The target is a bacterial ATP-cone domain-containing protein, shown here as what may be a single domain. The site is a helical surface that mixes hydrophobic side chains with polar and charged ones, and the binder is a nanobody.

Target sequence: MDQGVQVKKRDDGTLQPFDRNKVYNSLTAAGVMSNEAECLTVLMEHWVTRNAQSQVVKSSDIRGILIELLKILNPQVATVFESYKKP

Starting nanobody: EVQLVESGGGLVQPGGSLRLSCAASGRTDDIDVMGWFRQAPGQEREFVALILLDDDVTDYSDSAKGRFTISRDNAKNTVYLQMNSLKPEDTGVYFCAAMKLSRHLVDYWGQGTQVTVSS

Numbering runs sequentially along each chain, not by an antibody scheme. All structures and binding changes here are computed predictions, and none has been observed. Each round is compared with the template, the best design so far.

## Round 1: Position 101

With L101A, the predicted interaction with the target suffers greatly. In the template, Leu101 of CDR3 rests against target His46, and its backbone hydrogen-bonds to target Asn51. The alanine variant cannot be placed reliably, suggesting that a methyl group is too little here. The swap is dropped.

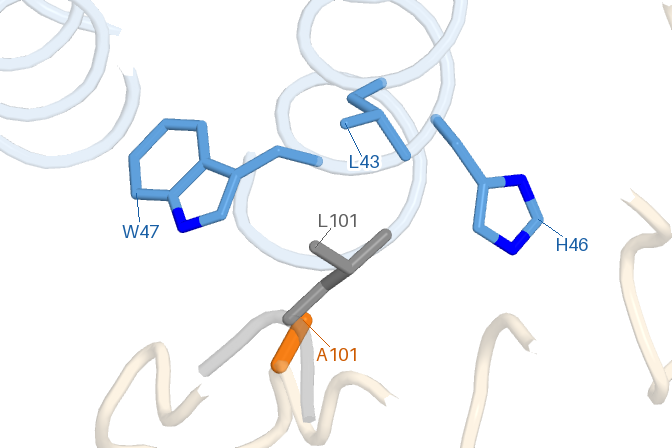
L101A overlaid on the template pose near target Leu43, His46 and Trp47, with the old side chain gray, the new one orange and target residues blue. Only one of the repeated predictions is pictured each time, with dashes for its possible hydrogen bonds; the text follows the consensus of the predictions, so the two can differ.

## Round 2: Position 103

With R103Y installed, the nanobody is predicted to be a roughly equivalent binder. Arg103 in CDR3 lies against target Trp47, hydrogen-bonds to the Asn51 backbone and forms a salt bridge with Asp61. Tyrosine trades those polar links for packing on Trp47 and Asn51, which may compensate. The template keeps arginine.

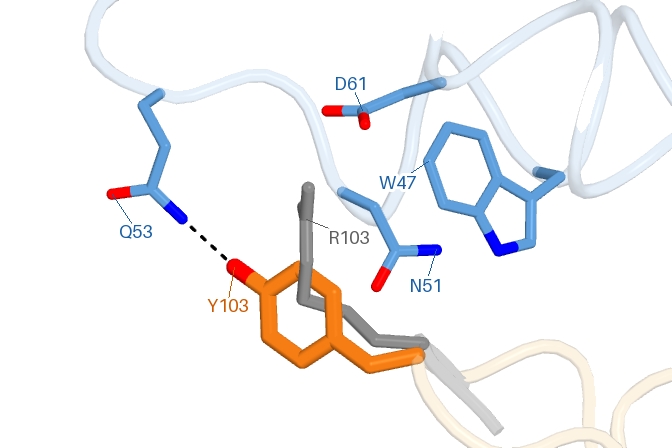
R103Y beside target Trp47, Asn51 and Asp61.

## Round 3: Positions 50, 52 and 101

Given L50V+L52F+L101N, the model expects greatly diminished binding. In CDR2, Leu50 covers target Cys39 and Leu43, while Leu52, like the binder's Leu101, touches target His46. No dependable pose emerges, so the loss cannot be traced to one swap. None is kept.

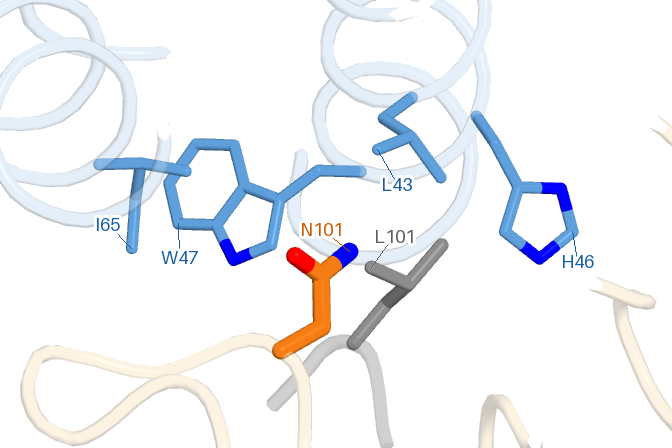
L101N among target Leu43, His46, Trp47 and Ile65.

## Round 4: Positions 50, 59 and 101

Assessing L50Y+D59F+L101K suggests far poorer binding. The binder's Asp59 touches target Val42 and the like-charged Glu38, so phenylalanine could relieve repulsion. But two packing leucines also give way, to a bulky ring and a positive charge. The placement is too uncertain to separate these effects, and the template stands.

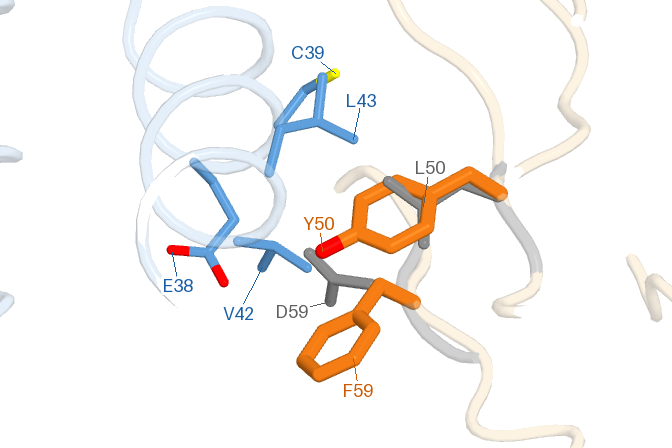
L50Y and D59F overlaid on the template pose near target Glu38, Cys39, Val42 and Leu43.

## Round 5: Positions 50, 101 and 102

L50S+L101I+S102F is worth a look, because it sharply impairs predicted binding. Serine removes most of the binder's hydrophobic side chain at 50, and isoleucine moves the branch point at 101. Phenylalanine adds bulk where the binder's Ser102 makes a backbone hydrogen bond to target Trp47. No trustworthy pose shows which matters most, and all are discarded.

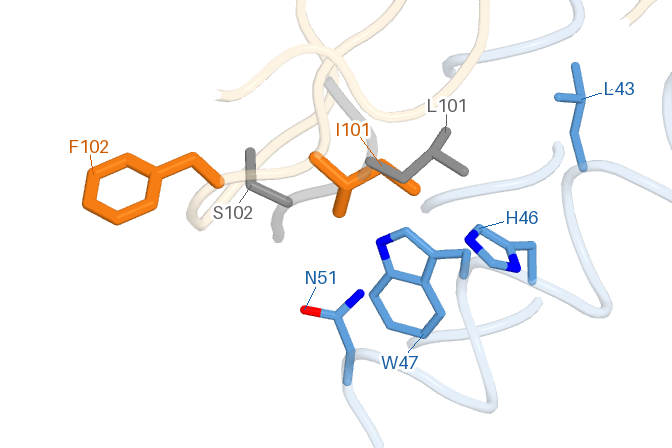
L101I and S102F overlaid on the template pose near target His46, Trp47 and Asn51.

## Round 6: Position 101

Following L101S, the nanobody is expected to bind much more weakly. Small, polar serine replaces the leucine that meets target His46, and again no pose is convincing. Together with alanine, this suggests the position needs hydrophobic bulk. Leucine stays.

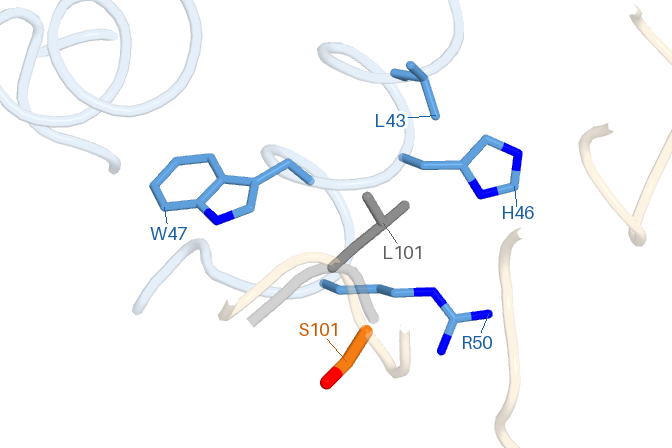
L101S near target Leu43, His46, Trp47 and Arg50.

## Round 7: Position 52

With L52M, the predicted interaction benefits. Both side chains lean on target His46, so the contacts do not explain the gain. The longer, more flexible methionine may simply fit that ring better. This variant becomes the template.

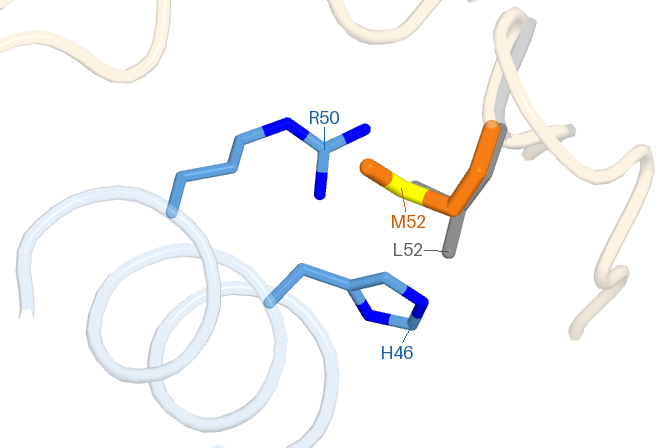
L52M beside target His46 and Arg50.

## Round 8: Position 99

With M99I installed, the binder should perform about as well as the template in the model. Met99 in CDR3 reaches target Leu69 and Ile72, whereas the shorter isoleucine reaches only Ile72. The Leu69 contact therefore seems dispensable, but nothing is gained and methionine remains.

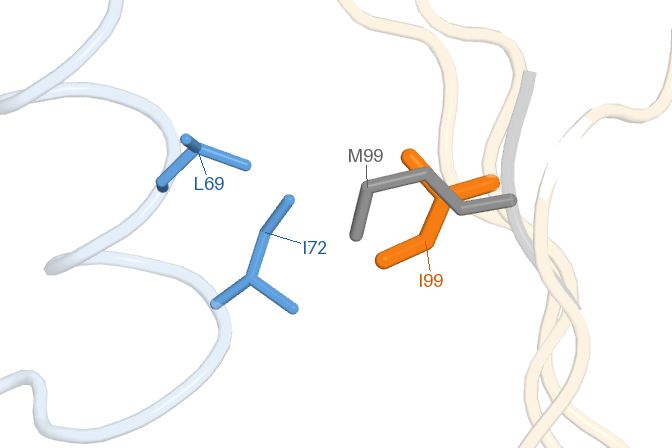
M99I beside target Leu69 and Ile72.

## Round 9: Positions 52, 102 and 107

Given M52L+S102G+D107P, the model expects diminished binding. Each new residue keeps its predecessor's partner: target His46, Trp47 and Ile72, respectively. However, the binder's Leu101 slips off His46. Undoing the methionine may contribute, as may reshaping CDR3 with flexible glycine and rigid proline. The set is rejected.

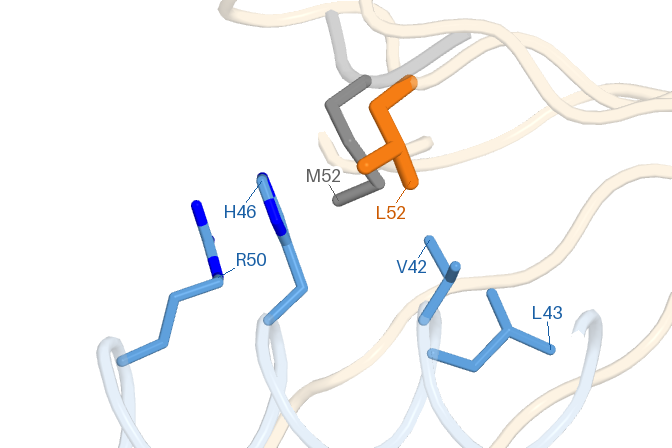
M52L near target Val42, Leu43, His46 and Arg50.

## Round 10: Position 54

Modelling D54F suggests better binding to the target. Asp54 in CDR2 forms a salt bridge with target Arg50. Phenylalanine instead settles against target Val42, Leu43 and His46, and burying this largely hydrophobic patch plausibly outweighs the lost ion pair.

The pose shifts too. The binder's Met52 leaves target His46 and, with binder Val57, meets target Cys39. Binder Leu50 loses target Leu43, and binder Asp59 nears the like-charged target Glu36. This is the new template.

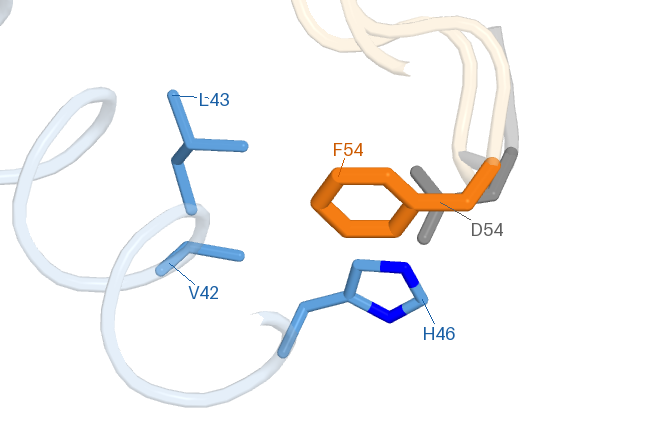
D54F, with the old binder overlaid on the new pose, beside target Val42, Leu43 and His46.

## Round 11: Position 101

L101W deserves attention, because it greatly weakens predicted binding. In the current pose, the binder's Leu101 nestles among target Leu43, Trp47, Ile65 and Leu69. Tryptophan loses Ile65 and moves the binder, pulling its Phe37 off target Ile72 and its Phe47 and Leu50 off target Leu73. Despite new contacts elsewhere, the ring appears too large for this spot. Leucine is retained.

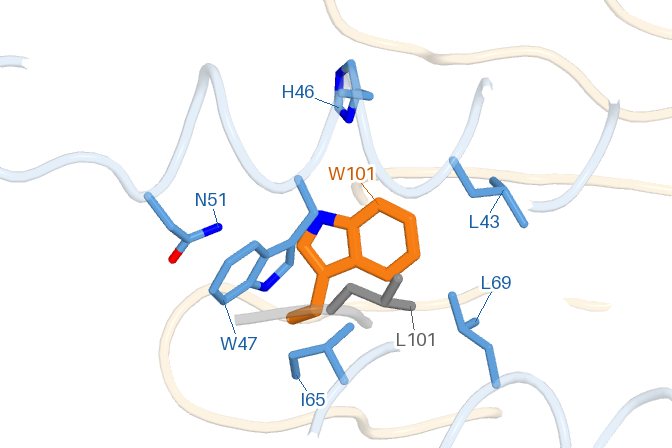
L101W among target Leu43, Trp47, Ile65 and Leu69.

## Round 12: Positions 54, 102 and 103

Following F54Y+S102G+R103G, the binder is predicted to hold the target far more weakly. Tyrosine keeps target His46 but loses Val42 and Leu43, perhaps because its hydroxyl suits that patch poorly. The glycines preserve the backbone bond to target Trp47 and a faint touch on Asn51 and Ile65, but may loosen CDR3. Binder Val57 also loses target Cys39, and binder Leu101 loses target Ile65. No single cause is isolated, and the template stays.

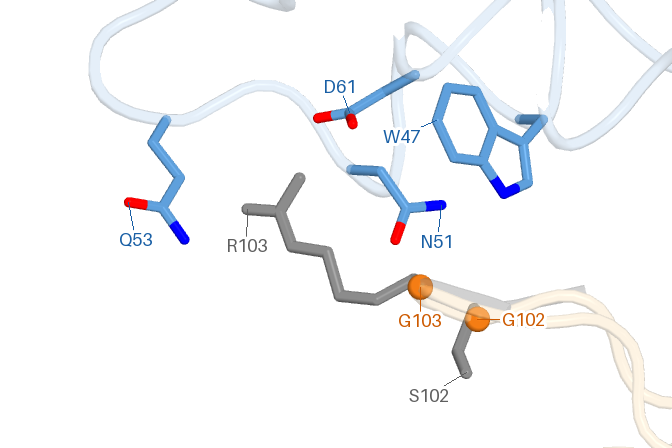
S102G and R103G near target Trp47, Asn51 and Asp61.

## Round 13: Position 32

With D32N, the modelled interaction suffers badly. Asp32 in CDR1 forms a salt bridge with target Arg50, which neutral asparagine only grazes. The binder's Met52 and Val57 also leave target Cys39, and its Phe54 leaves target Val42. Since the two side chains are similar in size, the charge probably anchors this pose. Aspartate is kept.

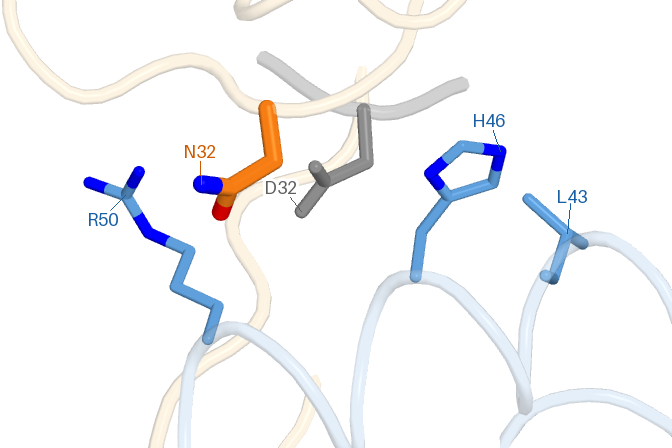
D32N near target Leu43, His46 and Arg50.

## Round 14: Positions 33, 52 and 106

With V33A+M52L+V106T installed, the nanobody is predicted to be a superior binder. Alanine in CDR1 gives up valine's contact with target Leu43. Leucine at 52 keeps target Cys39 and Leu43 and adds Val42, while neither residue at 106 touches the target consistently.

New hydrogen bonds join binder Asp32 to target His46, the binder's Thr58 backbone to target Asn35, and binder Asp59 to the target's Glu36 backbone. Leucine may suit the shifted pose, where position 52 has different neighbors, but the credit belongs to the set. All three enter the template.

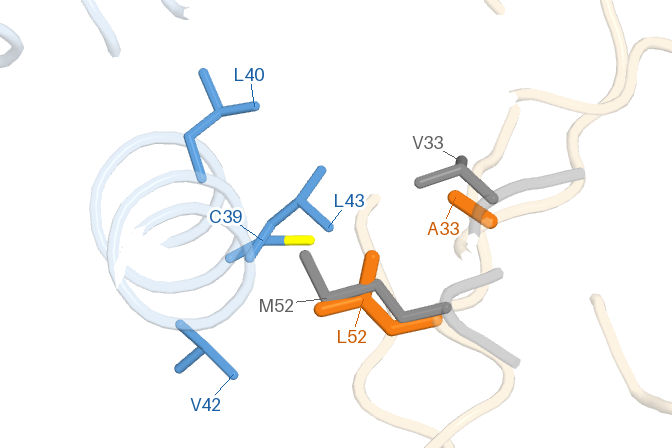
M52L and V33A near target Cys39, Val42 and Leu43.

## Round 15: Position 102

Given S102T, the model expects essentially unaltered binding. The hydrogen bond to target Trp47 comes from the binder's backbone and survives, so the extra methyl group seems to matter little. Serine stays.

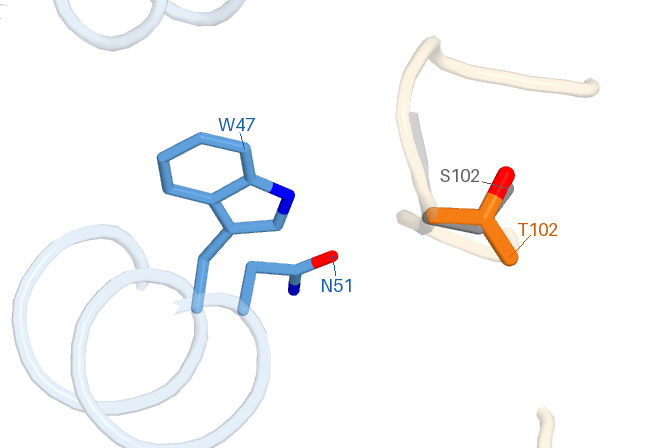
S102T beside target Trp47 and Asn51.

## Round 16: Position 107

Evaluating D107S suggests nearly unchanged binding. Asp107 in CDR3 rests on target Ile72, which serine only brushes. That contact appears to contribute little, and the template keeps aspartate.

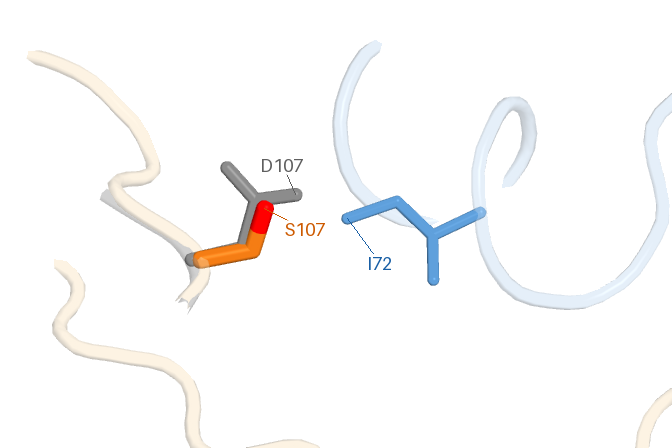
D107S beside target Ile72.

## Round 17: Positions 59, 101 and 105

D59N+L101I+L105Y merits a look, because it impairs predicted binding. Asparagine removes the like-charge pairing with target Glu36 but loses the hydrogen bond to its backbone. Isoleucine and tyrosine keep the leucines' packing partners, yet lose backbone bonds to target Arg50 and Glu68, respectively. Binder Asp32 and Thr58 also lose their bonds to target His46 and Asn35. This thinner polar network probably explains the decline, though no one swap can be blamed. None is adopted.

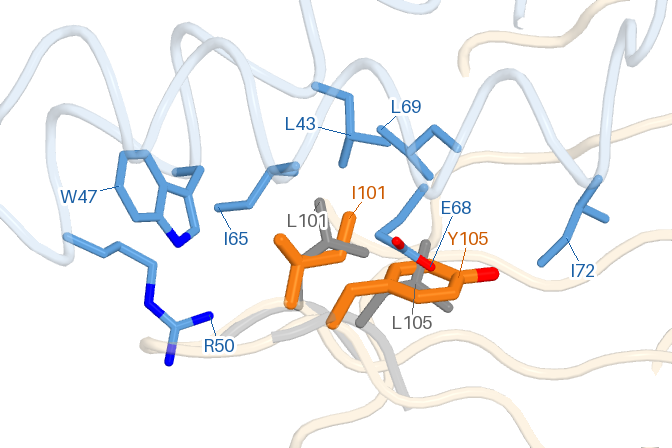
L101I and L105Y near target Trp47, Arg50, Glu68, Leu69 and Ile72.

## What the target wants

The best design comes from round 14 and carries V33A+D54F+V106T, with position 52 back to leucine. It is predicted to bind far better than the start, with a confidently modelled interface.

Final nanobody: EVQLVESGGGLVQPGGSLRLSCAASGRTDDIDAMGWFRQAPGQEREFVALILLFDDVTDYSDSAKGRFTISRDNAKNTVYLQMNSLKPEDTGVYFCAAMKLSRHLTDYWGQGTQVTVSS

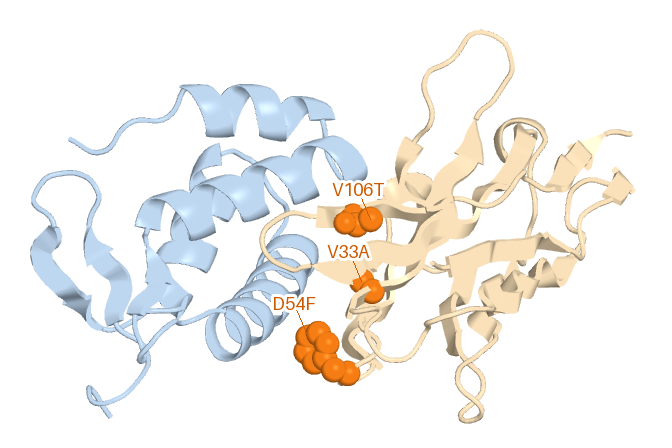
The final complex, with the target pale blue, the binder pale orange and side chains that differ from the start as orange spheres.

The predictions favor hydrophobic coverage of the target's helices. Binder position 101 prefers leucine, set among target Leu43, Trp47, Ile65 and Leu69. Phenylalanine at 54 covers target Val42, Leu43 and His46, beside an aliphatic residue at 52. The binder's Leu105 lies on target Leu69 and Ile72, while its Phe37, Phe47, Leu50 and Trp109 cover the patch formed by target Ile72 and Leu73.

Polar contacts appear to hold this packing in place. The model favors a negative charge at binder position 32, opposite target Arg50, and the best design uses binder Thr58 and Asp59 to hydrogen-bond with target Asn35 and Glu36. Binder positions 99, 102 and 107 tolerate the modest single swaps tried, as does 103 with tyrosine in the starting pose.

The predictions argue against very small or very large residues at 101, neutralizing 32, and combinations that keep the packing but shed the surrounding hydrogen bonds.